# Side-chain replacements in a minibinder for a DUF3775 domain protein

The binder covers a largely helical, acidic surface of a DUF3775 domain-containing protein from Wenxinia, where glutamates lie among leucines and a tryptophan. The starting design has 71 residues and meets this surface mainly through its second and third helices.

Target sequence: MIGIATWKVLEVIELGHELDAAESDFDDYVENLTEDEQAALVALMWVGRGSFDSDDWEDALNTAMTEASHPTAEYLKGTPHFADHLESGLDEMGLSEADDEDEEEDDLLATGDEDEE

Starting binder: MSELKKLFLIFLYKVKNGEPYSTAFLEFRKEAYKYRDENGNFSEKELLKYYFKMLKTRKKYRKYYEKKLNQ

Predicted complex (target, then binder):
Amino acid sequence: MIGIATWKVLEVIELGHELDAAESDFDDYVENLTEDEQAALVALMWVGRGSFDSDDWEDALNTAMTEASHPTAEYLKGTPHFADHLESGLDEMGLSEADDEDEEEDDLLATGDEDEE
Amino acid sequence: MSELKKLFLIFLYKVKNGEPYSTAFLEFRKEAYKYRDENGNFSEKELLKYYFKMLKTRKKYRKYYEKKLNQ
């Protein structure tokens, strides 16, 4: 575990893509996370941005904890493409959805086989 | 079929029929909030699965919008 549950990172990513409509929700969500969780978000973004290797996770996390001087939400929003960086960070840390062999999933996700029984 | 699956299928239907992704996502999030505990943790592992699927949906539909705008 990287110090924040994966689903919380996904929530931040989705809200971060919707700042035009959901900035207050984003701010409230991130700022109500614990300090440890906020540091994990920042470190994860750095890994996804390429500032730290995923093997250097502890260093990234310690740096985020030590150098936190701004509200985390403001720092994330001030970083170009931060939501995309968080997505990449999940991939680098091996926390993405398991290998997905559902290539037709785009159609199945979009259409769904209607499980009607 | 689980209630979460029904909520996700409704989300997909809305997006496929032209509802803005942000609106559809926020509606799903609101309706799915009862599957969280009082600390905000998912009480159903299935919710994580649908968050990943929503993320894939966003990427797919964002590419289409960007492609059309750059025509």

All structures and binding outcomes here come from a prediction model, and none is measured. Each design is compared with the baseline, the best design up to that point. Replaced residues belong to the binder, and their contact partners to the target.

## Y51K/K53Q/R58A/R62F

In helix 3, Y51 packs against target L10 and hydrogen-bonds to E11. K53 forms a salt bridge with target E105, R58 bridges E14 and E18, and R62 grazes H17. Predicted affinity is far lower, and the model cannot place the binder reliably. Losing salt bridges and an aromatic contact together is a plausible cause.

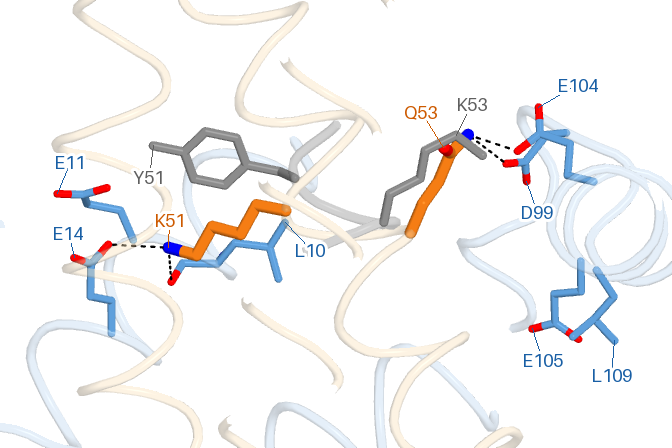
Y51K and K53Q near target L10, E11 and E105, with old side chains gray, new ones orange and target residues blue. These views use one predicted model apiece and draw its polar contacts as dashes; a bond that most other predictions lack is treated as absent in the text.

## S22K/R58Q

S22 in helix 2 rests against target E18, which also pairs with binder R58. This design is much less likely to bind, by the model, and its placement is uncertain. Neutral glutamine cannot form the arginine's salt bridges, though S22K may share the blame.

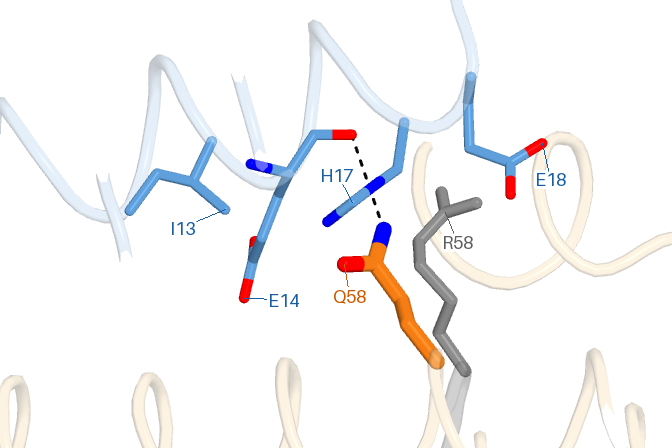
R58Q beside target E14, H17 and E18.

## R29I/F52Y

R29 in helix 2 pairs with target E11, while F52 in helix 3 contacts T6, L10, S96 and E97. The replacements are predicted to impair binding severely, leaving no dependable complex. Either the lost charge or a hydroxyl added at a packed site could be responsible.

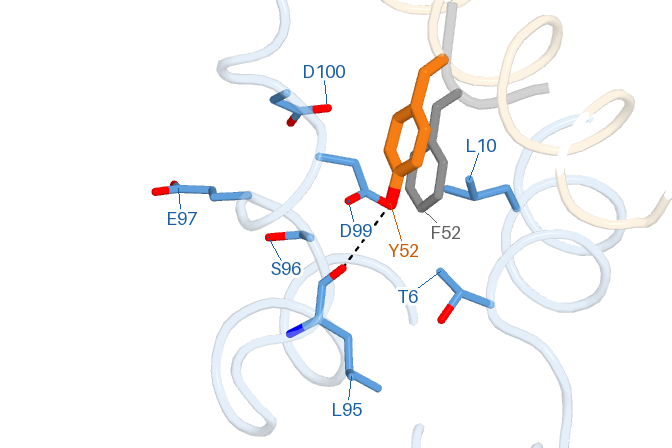
F52Y among target T6, L10, S96 and E97.

## M1N/F8W/F52I/M54K

F8 in helix 1 touches target L109, and F52 lies against L10 and the S96–E97 loop. M54 skims target E14, and M1 has no steady partner. A much weaker binder is expected, with no clear binding position. Isoleucine may fill the F52 site poorly, but its effect is not isolated.

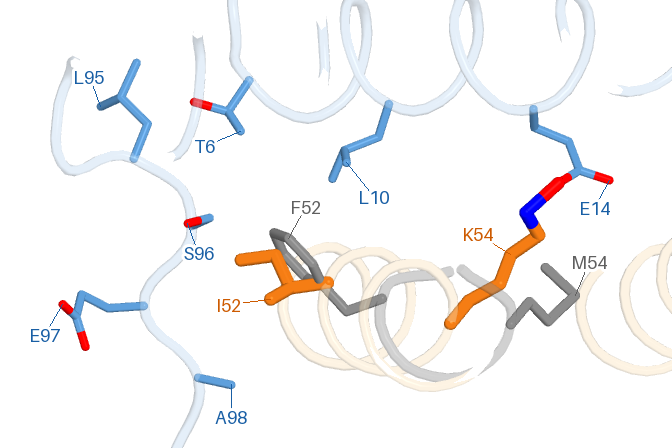
F52I and M54K near target L10, E14 and E97.

## L48E

L48 in helix 3 packs against target W7. The replacement is predicted to improve binding, and this design becomes the baseline. E48 contacts target T6, while binder R36 now reaches W7. A polar side chain may suit this spot, although the contacts do not explain why an acid helps.

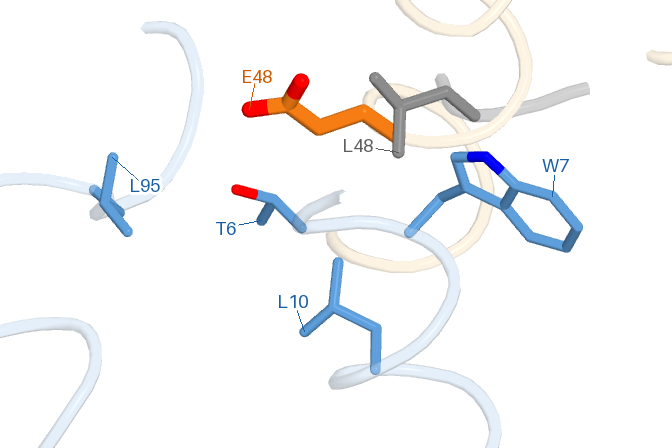
L48E beside target T6 and W7.

## K16R/F52W/L55V/K60E

K16 hydrogen-bonds to the backbone of target L108, and F52 sits against L10. L55 contacts target E87 and, through a backbone hydrogen bond, E14, while K60 brushes D106 and L109. Predicted affinity is higher, so all four replacements carry forward.

W52 gives up target T6 but reaches L90, V55 packs against E14, and R16 bonds to the T111 backbone. E60 has no steady contact. Elsewhere, binder R29 and K53 gain salt bridges to target D25 and D106, respectively, while R58 loses its bridge to E18. The larger ring may fill its site better, but credit belongs to the set.

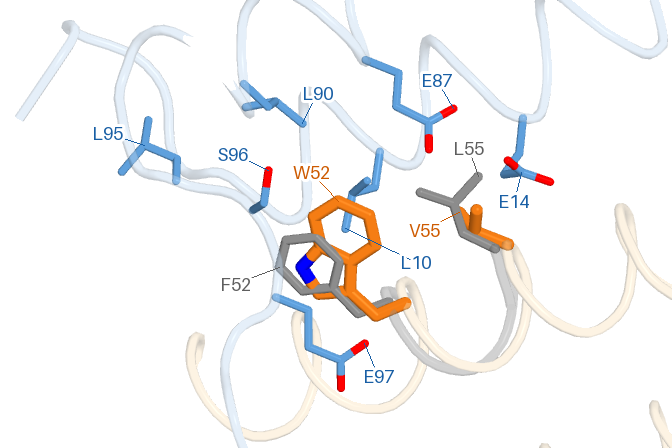
F52W and L55V near target L10, E14, E87 and L90.

## K49H/K59N

In helix 3, K49 makes only glancing contact with target E103, and K59 pairs with E87. Predicted binding is essentially unchanged, and the baseline stays. H49 hydrogen-bonds to target E97 and N59 to E87, perhaps offsetting the lost salt bridge.

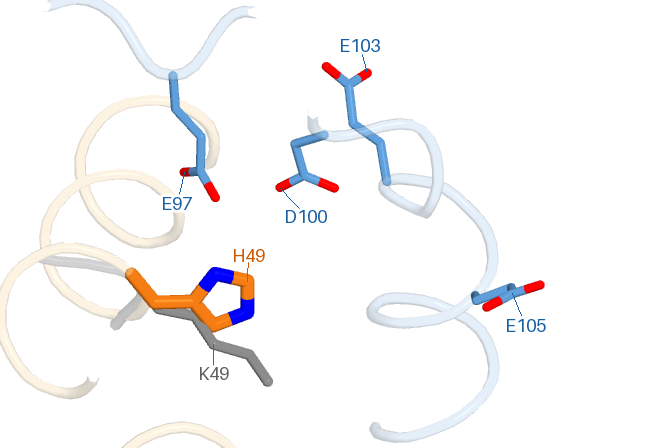
K49H near target E97 and E103.

## F8P/Y21R/E48Q/R58L

F8 touches target L109, Y21 hydrogen-bonds to E14, E48 contacts T6, and R58 pairs with E14. The set is predicted to diminish binding sharply, and no reliable arrangement emerges. Proline may disrupt helix 1, and both polar contacts with target E14 are put at risk.

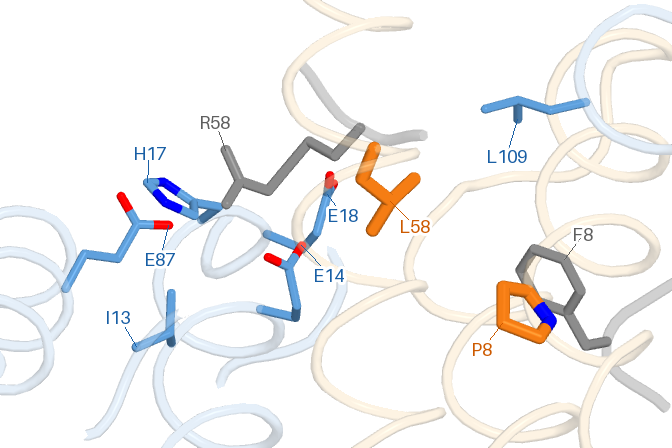
R58L and F8P with target E14, H17 and L109.

## F25I/Y50F

F25 in helix 2 packs against target E14 and L15, while Y50 just reaches E105. This design is expected to be a weaker binder and is set aside. I25 keeps only target E14, F50 has no steady partner, and binder K53 loses its bridge to D106. Isoleucine's branching near the backbone may keep it from L15.

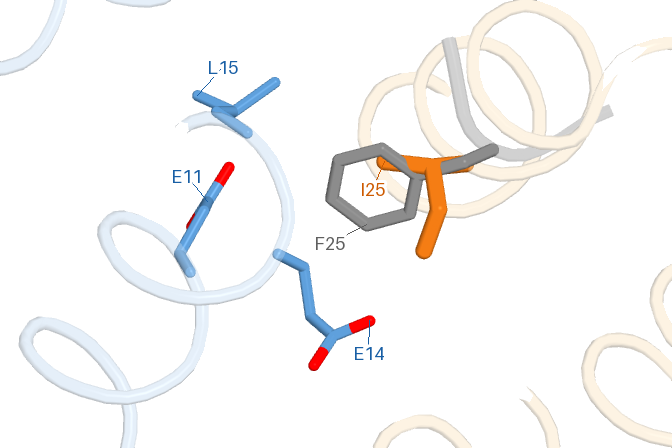
F25I beside target E14 and L15.

## E44D/Y65M

E44 in helix 3 leans on target W7, and Y65 makes no lasting contact. The pair is predicted to boost binding and joins the baseline. D44 keeps the packing and adds a hydrogen bond to target W7, while M65 stays out of the interface. The shorter acid may meet the indole NH more neatly, though Y65M could contribute indirectly.

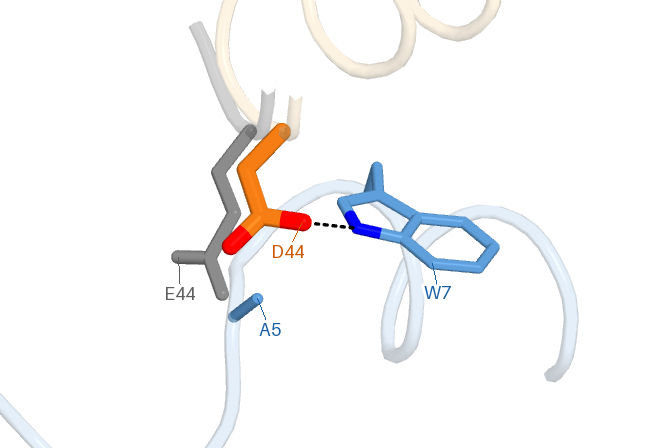
E44D next to target A5 and W7.

## F25A/L26F/K45F/L47A

Binder F25 covers target E14 and L15, L26 touches target A22, and L47 contacts W7. K45 has no regular partner. Predicted affinity is much lower, with no trustworthy pose. The alanines probably remove too much nonpolar packing.

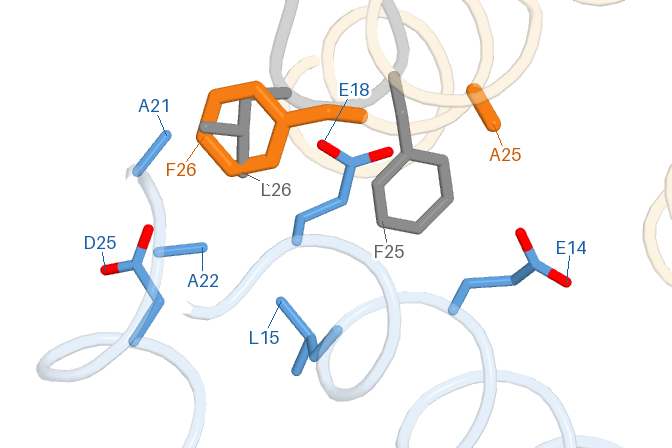
L26F and F25A near target E14, L15 and A22.

## Y21K

Y21 in helix 2 hydrogen-bonds to target E14 and packs against E18. With lysine here, the design is far less likely to bind, by the model, and cannot be positioned with confidence. As the earlier design containing Y21R also hints, positive charge seems a poor substitute for the ring and hydroxyl, even beside glutamates.

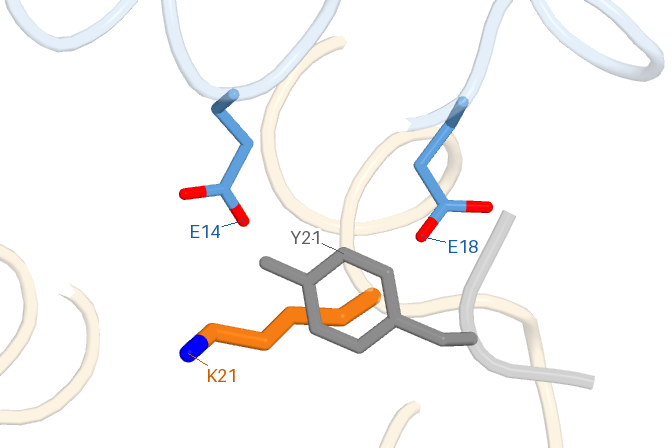
Y21K beside target E14 and E18.

## F25L

F25 still lies against target E14 and L15. Leucine is predicted to improve binding, giving a new baseline. L25 keeps both contacts, whereas isoleucine missed L15. The site appears to need nonpolar reach without needing a ring, though the contacts do not show why leucine outdoes phenylalanine.

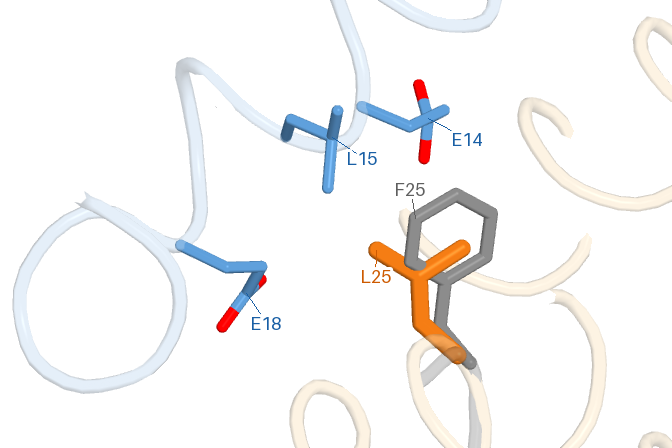
F25L against target E14 and L15.

## A32M/Y33R

In helix 2, A32 has no steady partner, and Y33 hydrogen-bonds to target E11. A stronger binder is expected, and both replacements are kept. Neither new side chain holds a steady contact, and binder L26 leaves target A22. The contacts do not explain the gain, though added positive charge may suit the acidic surface.

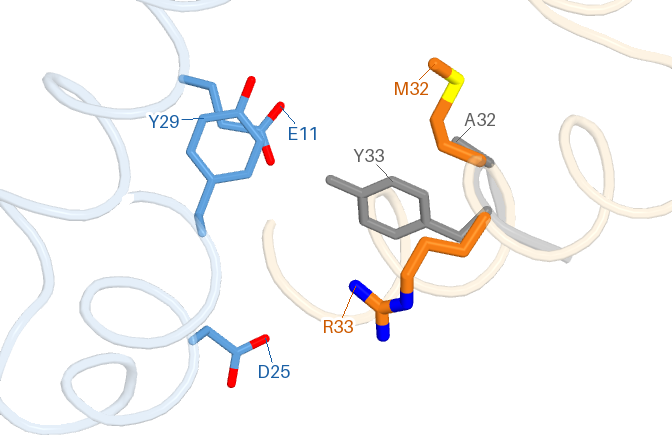
Y33R and A32M near target E11, D25 and Y29.

## R58K

R58 packs against target E14 and H17 and forms a salt bridge with E14. Lysine is predicted to impair binding drastically, leaving the complex poorly defined. Charge alone therefore seems insufficient. Arginine's flat guanidinium group may supply packing and hydrogen-bond geometry that lysine, alanine, glutamine and leucine all lack.

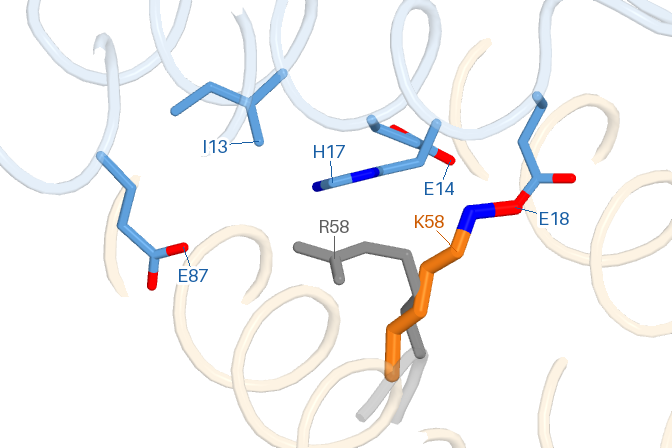
R58K beside target E14, H17 and E18.

## R29N/V55A

Binder R29 bridges target E11 and D25 and packs against L15, while V55 contacts E14. Predicted affinity is lower, so the baseline holds. N29 hydrogen-bonds to target E11 but reaches neither D25 nor L15, and A55 scarcely meets E14. Binder R33 picks up a bridge to E11, apparently too little compensation for the shorter side chains.

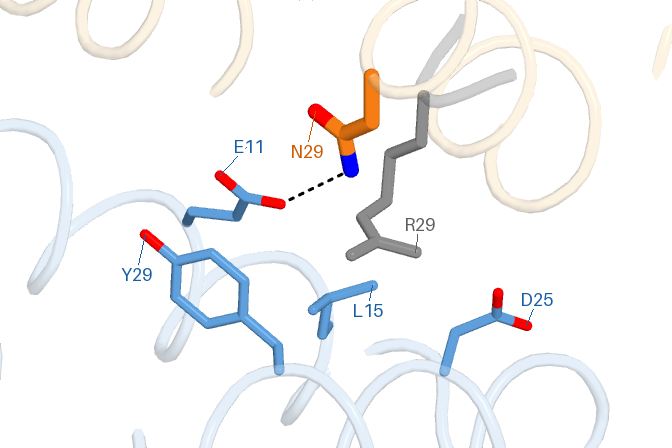
R29N among target E11, L15, D25 and Y29.

## L9E/R16K/D44E/K53E

L9 touches target L109, R16 touches T111, D44 packs against and hydrogen-bonds to W7, and K53 pairs with D106. The set is predicted to diminish binding and is dropped. E9, K16 and E53 have no steady contacts, E44 keeps only the hydrogen bond, and binder E48 sits close to target E97. Lost packing and repulsion between acids are likely contributors.

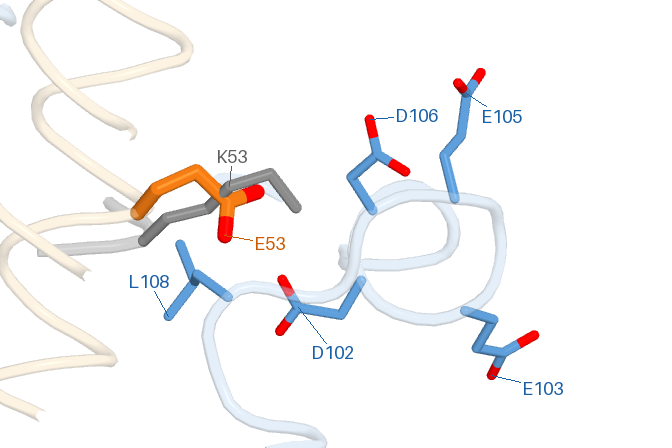
K53E near target E103, E105 and D106.

## R29F/L47F/Y51H/W52Y

R29 bridges target E11 and D25, and L47 touches W7. Y51 contacts target W7, L10 and E11, while W52 reaches L10, L90 and the S96–E97 loop. The design is expected to be a far weaker binder and is not kept.

F47 and H51 retain their predecessors' partners, but F29 packs without salt bridges. Y52 loses target L90 while bonding to the L95 backbone. The hydrogen bonds from binder Y21 to target E14 and from D44 to W7 also disappear. These scattered losses probably add up.

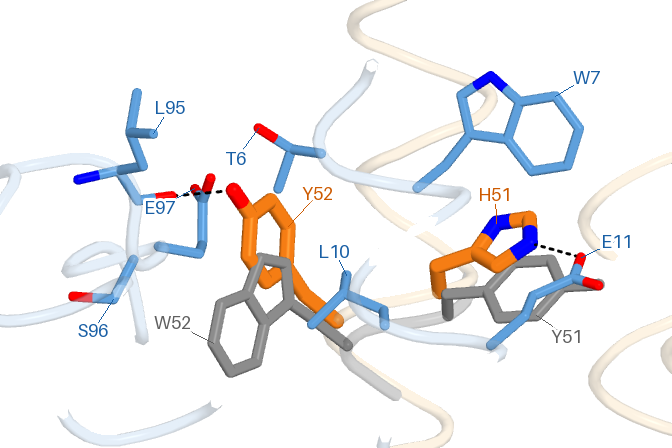
W52Y and Y51H near target W7, L10, E11 and L95.

## The resulting binder

The best design overall is the baseline reached with A32M/Y33R, carrying K16R/F25L/A32M/Y33R/E44D/L48E/F52W/L55V/K60E/Y65M. Its predicted affinity is far higher than that of the start, and the model is confident in its interface.

Final binder: MSELKKLFLIFLYKVRNGEPYSTALLEFRKEMRKYRDENGNFSDKELEKYYWKMVKTRKEYRKYMEKKLNQ

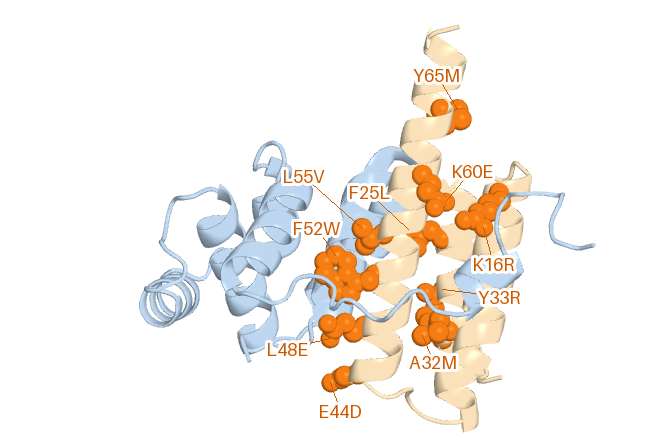
The final complex, with the target pale blue, the binder pale orange and side chains that differ from the start as orange spheres.

## What this target wants from a binder

The predictions favor tyrosine at binder position 21 and arginine at 58, both engaging target E14, and leucine at 25 to reach L15. These have the clearest support, from single replacements, as does glutamate over leucine at 48.

Evidence from combined replacements favors binder R29 against target E11 and D25, and K53 against D106. It also favors Y51 over target W7, L10 and E11, a large aromatic W52 reaching L10 and L90, and a short acid, D44, beside W7.

The predictions argue against lysine at binder positions 21 or 58 and, less directly, against alanine or isoleucine at 25, neutral residues at 29 and an acid at 53. On this acidic surface, the model favors positive charge where the side chain's shape also fits.